The target was a regulator of ribonuclease activity B domain-containing protein from Pseudomonadota.

Target sequence: MTPTTHDYDAQRQETFDTFGEADVDLPERAVVDFLFFVEEADANWQAFEAELHTRGFETRREDEGDTLAASIGPILITAEEIWAQERVATEIALRHDFYPDGWELDVEVDDDADGED

Starting nanobody (VHH), numbered sequentially along the chain: EVQLVESGGGLVKPGGSLRLSCAASGFTVSDYRMAWFRQAPGKEREFVSAIRRSGRTKYVDSVKGRFTISRDNAKNSLYLQMNSLRAEDTAVYYCAAAPIPGSYLGLYPYWGQGTLVTVSS

Backbone model:
């Protein structure tokens, strides 16, 4: 593999494998948070955020101070749609020395939204 | 086959401490997003804490500074150290796991059976 620092094929396969899990219950559409972390103290968070914004992501810095969430959606929750956005965000992140840490759907906070409607 | 077994729950006075354990089998805990959830009587299950594959952690605001999530790869286990416990922390606590990389927050496919924590005078 060239370059050998990040294996996009492995990352793609991992995302697709999530959809192969038998007991995963997925919403049809949702906002997806793609997570990135930094290990260097001098990382340029503002430059990373600005480039993500040009591609339609919203950004949020998480409580730990070393993790950034790049959010986009609602999108269809399919392996293809998620991977398309994950790859874009990851390419941007790696240029800014941020590293992928997977993706999440929005947190349900002490509610069962299905039960409220 | 993924299995999660919680332990360490019990009765404790307000201000006290407990350490919950979750023994995992069928996968390596460092390869998964691991989380604790809790469900108080008559309430919906709520997120408590998570540890990501990278080791980075997340906490709900009400437990921040009091609870610490950790993992021990040698024992393939997840822990929740709970300090300064309050009556409102009373709940069944659940260990949860999602495939790595790529996890769905709030849509964890794997759950333990739960361990009861009661905080009472």
């Amino acid at each position: 593999m060239t370059p050998t620092t990040h294996d996009y094929d492995a990352q793609r396969q991992e995302t697709f494998d999530t959809f192969g899990e038998a007991d995963v219950d997925l919403p049809e559409r949702a906002v997806v948070d793609f997570l990135f972390f930094v290990e260097e103290a001098d990382a340029n968070w503002q430059a990373f955020e600005a480039e993500l914004h040009t591609r339609g992501f919203e950004t949020r810095r998480e409580d730990e101070g070393d993790t950034l969430a790049a959010s986009i959606g609602p999108i269809l929750i399919t392996a293809e749609e998620i991977w398309a956005q994950e790859r874009v965000a990851t390419e941007i992140a790696l240029r800014h020395d941020f590293y992928p840490d997977g993706w999440e759907l929005d947190v349900e906070v002490d509610d069962d939204a299905d039960g409220e409607d | 086959e993924v299995q999660l077994v919680e332990s360490g729950g019990g009765l404790v006075k307000p201000g006290g401490s407990l350490r919950l354990s979750c023994a995992a089998s069928g996968f390596t805990v460092s390869d998964y997003r691991m989380a604790w959830f809790r469900q108080a009587p008559g309430k919906e299950r709520e997120f408590v804490s998570a540890i990501r594959r990278s080791g980075r952690t997340k906490y709900v605001d009400s437990v921040k500074g009091r609870f610490t999530i950790s993992r021990d790869n040698a024992k393939n286990s997840l822990y929740l150290q709970m300090n300064s416990l309050r009556a409102e922390d009373t709940a069944v606590y659940y260990c949860a796991a999602a495939p790595i990389p790529g996890s769905y927050l709030g849509l964890y496919p794997y759950w333990g059976q739960g361990t009861l924590v009661t905080v009472s005078s």

Nothing was measured in a laboratory; all structures and outcomes were computed predictions.

The first design combined Y104V and L107E in the binder's CDR3, where both original residues rested against target L26 and L105. It was predicted to be a far weaker binder than the starting nanobody, which remained the working design. The variant could not be placed reliably, but less bulk and an added charge may have suited these leucines poorly.

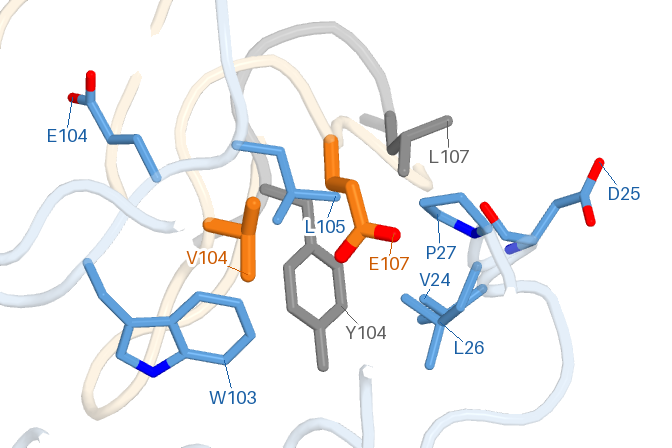
Y104V and L107E overlaid on the earlier pose near target L26 and L105, with old side chains gray, new ones orange and target residues blue. Throughout, dashed lines are the polar contacts of just the one model drawn; the description keeps to bonds found in a majority of the models.

T57Y and S103K replaced residues that grazed target E64 and target W103 to L105, respectively. Predicted binding got worse. With no dependable pose, the loss could not be traced to a contact.

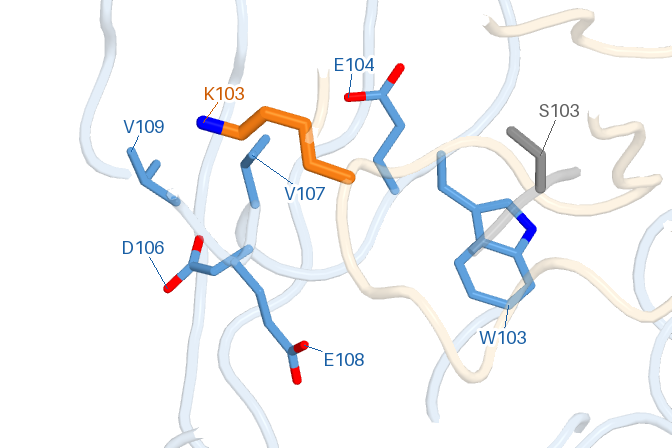
S103K overlaid on the earlier pose near target W103, E104 and D106.

T57S and Y104D altered the light contact with target E64 and the packing against target L26 and L105. Modelled binding moved sharply downward. The pose was uncertain, although aspartate would be an unlikely partner for leucines on an already acidic target.

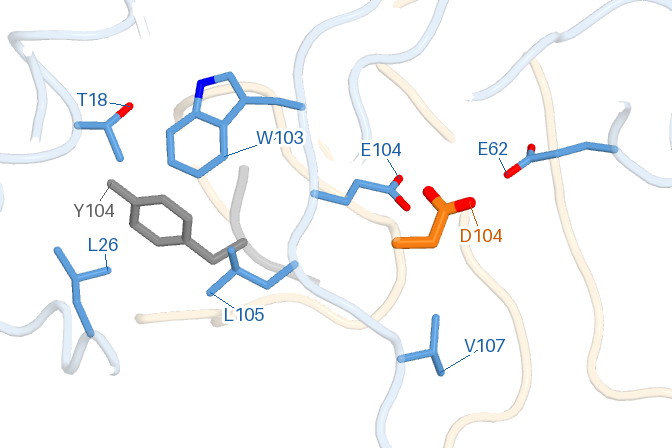
Y104D overlaid on the earlier pose near target L26 and L105.

R52V was paired with Y110R. R52, in CDR2, had formed salt bridges with target E62 and E104 and lain against L35 and D101, while Y110 brushed target E21. Predicted affinity went down steeply, and no clear pose emerged. Losing the salt bridges was a plausible cause, though the edits were not separated.

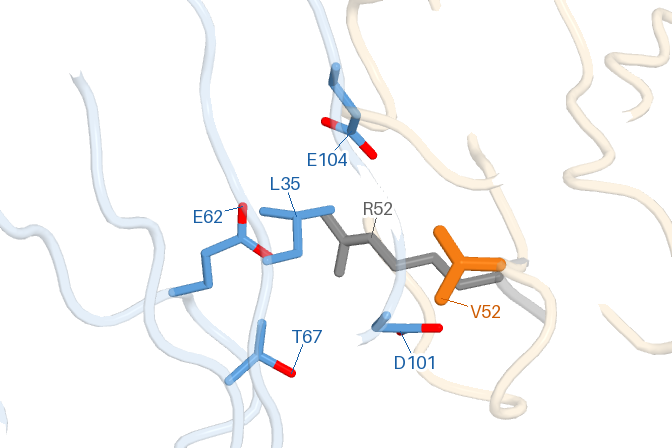
R52V overlaid on the earlier pose near target L35, E62 and E104.

The next design carried T57N, P101K and L105I. T57 had skimmed target E64, P101 had leaned on target E14, and the binder's L105 had no persistent partner. This variant was a weaker predicted binder than the working design, with no trustworthy pose to explain why.

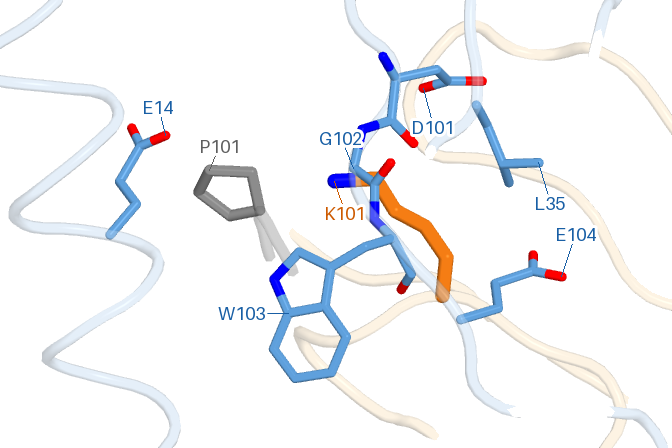
P101K overlaid on the earlier pose near target E14 and W103.

R56H was combined with P109W. R56 had contacted target F37, hydrogen-bonded to the V38 backbone and formed a salt bridge with D66, while P109 lay against target V24. Predicted binding stayed about where it was, and neither edit was kept. H56 still met target F37 and hydrogen-bonded to D66, and W109 covered target V24, suggesting that both replacements did similar work.

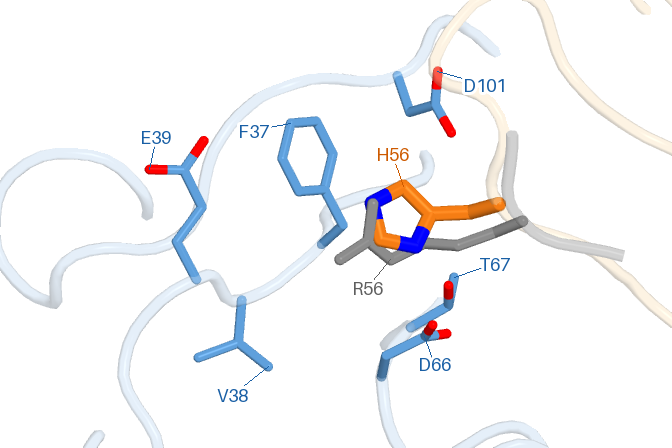
R56H beside target F37, V38 and D66.

R53E, G102N and Y104T came together. R53 had lightly touched target E14 and D101, G102 had grazed target W103, and Y104 had covered target L26 and L105. Modelled binding moved downward. No reliable pose was found; an extra acid near target carboxylates or reduced leucine packing could have contributed.

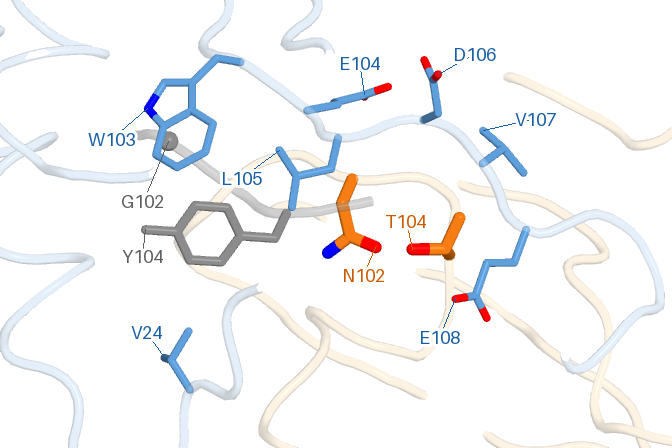
Y104T and G102N overlaid on the earlier pose near target W103 and L105.

R33N, S54N and G102M followed. R33, in CDR1, had paired with target E104, S54 had met target F37 and hydrogen-bonded to D101, and G102 had brushed target W103. Computed affinity went far down. The complex was too uncertain to assign a cause, though replacing glycine may have crowded the loop.

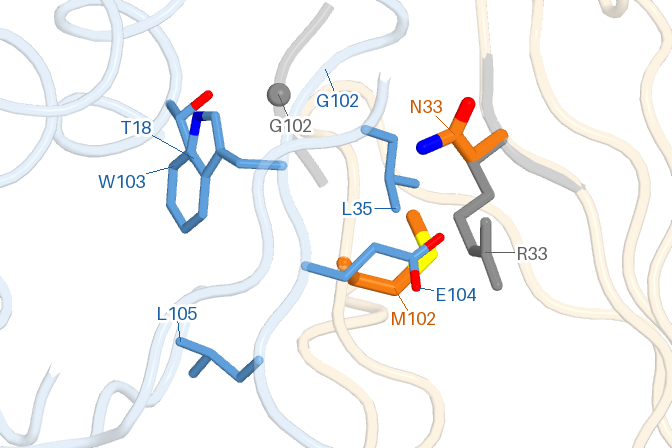
G102M and R33N overlaid on the earlier pose near target W103 and E104.

P99K and P101G replaced CDR3 prolines that rested on target E21 and E14, respectively. The variant was predicted to be a far stronger binder and became the working design. K99 only grazed target T18 and E21, but G101 made backbone-to-backbone hydrogen bonds with target strand residues W103 and L105. The backbones of binder S54 and S103 also bonded to target D101 and D106, respectively. Glycine supplies the amide hydrogen and flexibility that proline lacks, which probably let the loop pair with the strand, although neither edit was tested alone.

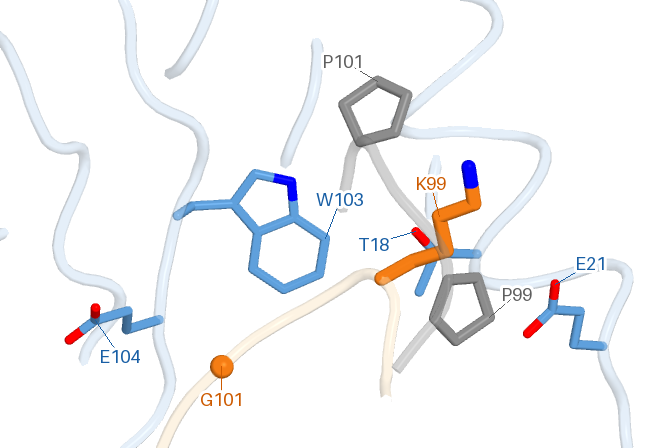
P101G and P99K near target E21 and W103, with the old binder overlaid on the new pose.

On this background, T57S and G106E changed a faint contact with target E62 and a glycine whose backbone bonded to that of target D25. Predicted binding stayed roughly level, and the edits were dropped. S57 had no lasting partner, while E106 met target V109. Gains elsewhere may have offset the loss of binder K58's salt bridge to target D106.

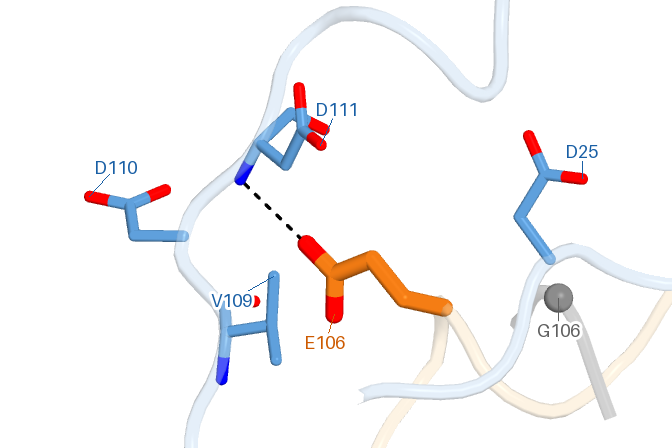
G106E near target D25 and V109.

T57S was then paired with L105P, at a binder position lacking any regular target contact. Modelled binding moved neither up nor down appreciably, so the working design stood. S57 brushed target E64 instead of E62 and P105 remained unengaged, consistent with peripheral roles, although binder S103 lost its bond to target D106.

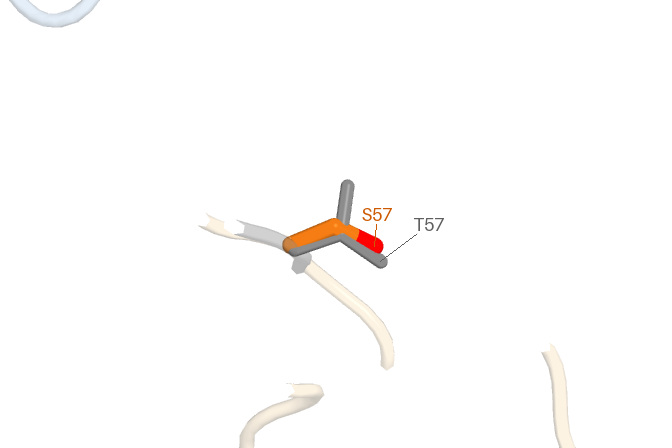
T57S, with no target residue close enough to be drawn.

Another design joined T57S, Y104Q and G106E. Y104 now lay against target P27, L105 and V107, with T57 near target E62 and G106 bonded to target D25. Predicted affinity held about steady, and the design was set aside. In a shifted pose, Q104 retained target V107, while S57 and E106 skimmed target E64 and V24, respectively. An aromatic ring at 104 thus appeared dispensable in this setting.

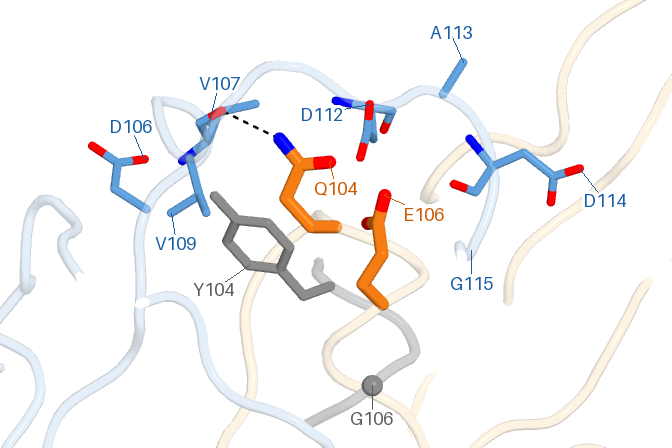
Y104Q and G106E near target D106, V107 and V109.

R52Q, Y104R and L107V altered the arginine bridging target E62 and E104, along with CDR3 residues that both contacted target L105. The result was a far weaker predicted binder. Q52 made only a hydrogen bond to target E104, and binder R33 also lost its salt bridge there. Because R104 and V107 in the binder still reached target L105, lost charge pairing seemed the likeliest cause, in line with the R52V design.

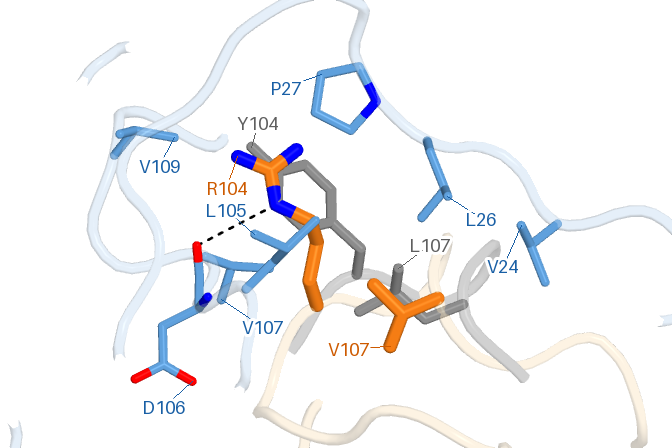
Y104R and L107V near target L105, D106 and V107.

Y104Q, L105P and G106E were next combined, replacing the tyrosine on target P27, L105 and V107, the unengaged leucine, and the glycine bonded to target D25. Predicted binding got better, and this became the working design. The pose shifted: Q104 rested on target V107, P105 stayed free, E106 grazed target V24, and binder K99 gained a salt bridge to target E21. Each edit had appeared in neutral designs containing T57S, so the benefit may have required the combination, perhaps through loop shape, or the retention of T57.

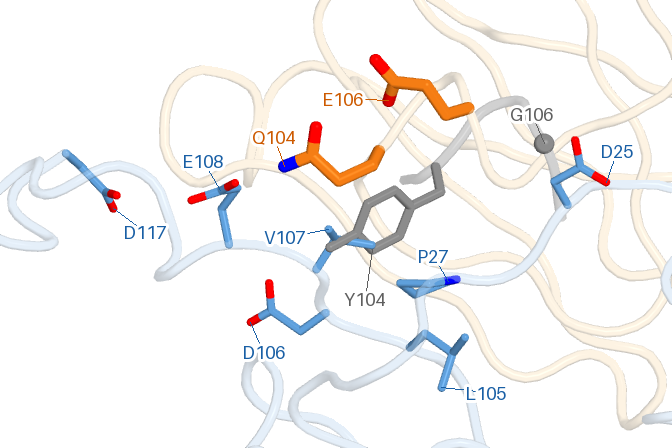
Y104Q and G106E near target D25, P27 and V107.

Y59T, Y108P and P109Y came next. Y59 had brushed target D63, Y108 had no consistent partner, and P109 had sat against target D23 and V24. Modelled binding moved downward. P108 reached target V24 and L26 and T59 stayed near target D63, but Y109 disengaged and binder K58 lost a salt bridge to target E104. Relocating the proline may have distorted the loop.

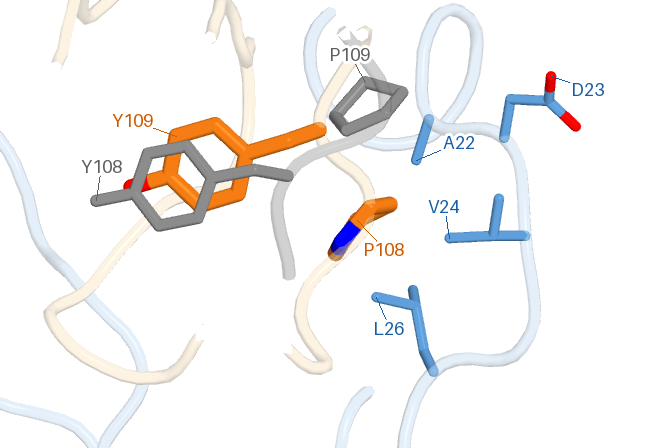
Y108P and P109Y near target D23, V24 and L26.

I100N and E106F replaced an isoleucine nestled among target A22, L26, W103 and L105 and a glutamate that skimmed target V24. Computed affinity held roughly steady, and neither edit was retained. In a shifted pose, N100 hydrogen-bonded to target T18 and the W103 backbone, while F106 covered target V24, L26, P27 and L105. The ring may have made up for hydrophobic packing surrendered at 100.

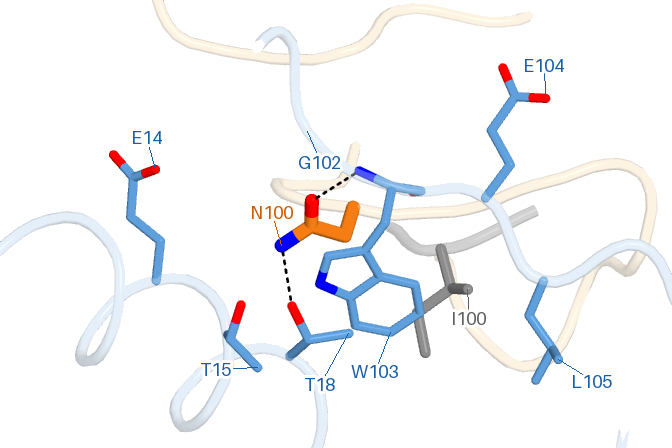
I100N near target T18 and W103.

R33S and Y108F changed an arginine paired with target E104 and a tyrosine without steady contacts. This variant was predicted to be a stronger binder and was carried forward. Neither new residue engaged the target consistently, so direct contacts did not explain the gain. Binder K58 no longer sat near target R60, which may have eased repulsion.

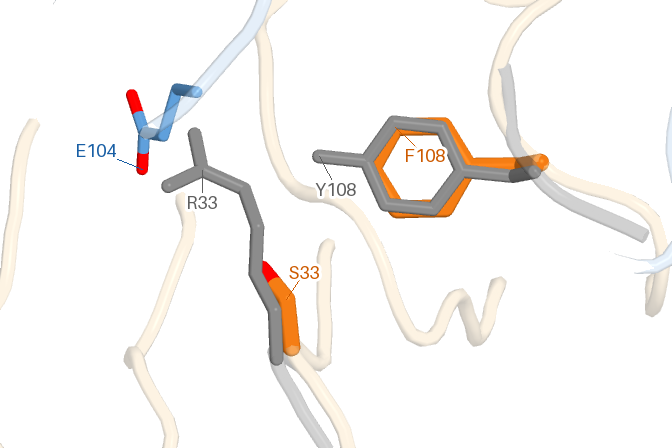
R33S and Y108F with target E104.

This design was the best overall, with far better predicted binding than the start. It carried R33S, P99K, P101G, Y104Q, L105P, G106E and Y108F.

Final sequence: EVQLVESGGGLVKPGGSLRLSCAASGFTVSDYSMAWFRQAPGKEREFVSAIRRSGRTKYVDSVKGRFTISRDNAKNSLYLQMNSLRAEDTAVYYCAAAKIGGSQPELFPYWGQGTLVTVSS

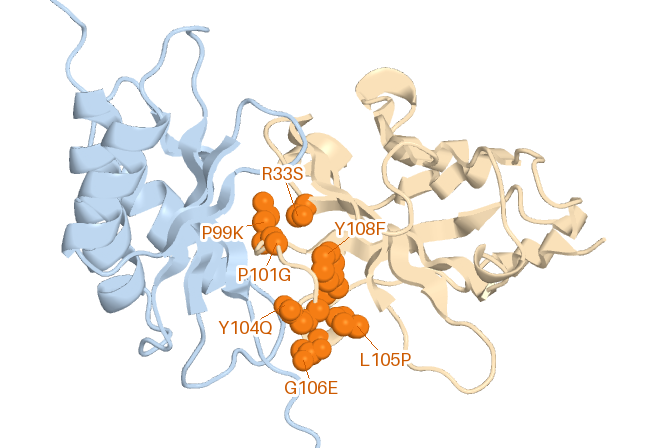
The final complex, with the target pale blue, the binder pale orange and side chains that differ from the start as orange spheres.

Overall, the predictions favored well-placed positive charges against this acidic target. Binder R52 paired with target E62 and E104, and further binder–target salt bridges joined R53 to E14, R56 to D66 and D101, K58 to E104, K64 to D63, and K99 to E21. Not every charge was needed, since R33 was dispensable and histidine was tolerated at 56. In CDR3, they favored glycine at 101 for backbone pairing with the target strand, and nonpolar side chains at 100, 107 and 109 to cover the patch around target V24, L26, W103 and L105. Glutamine suited 104 alongside P105 and E106. Though judged only from combined edits, the changes to avoid were neutralizing R52, placing valine, threonine or aspartate at 104 in the original loop, and moving the proline from 109 to 108.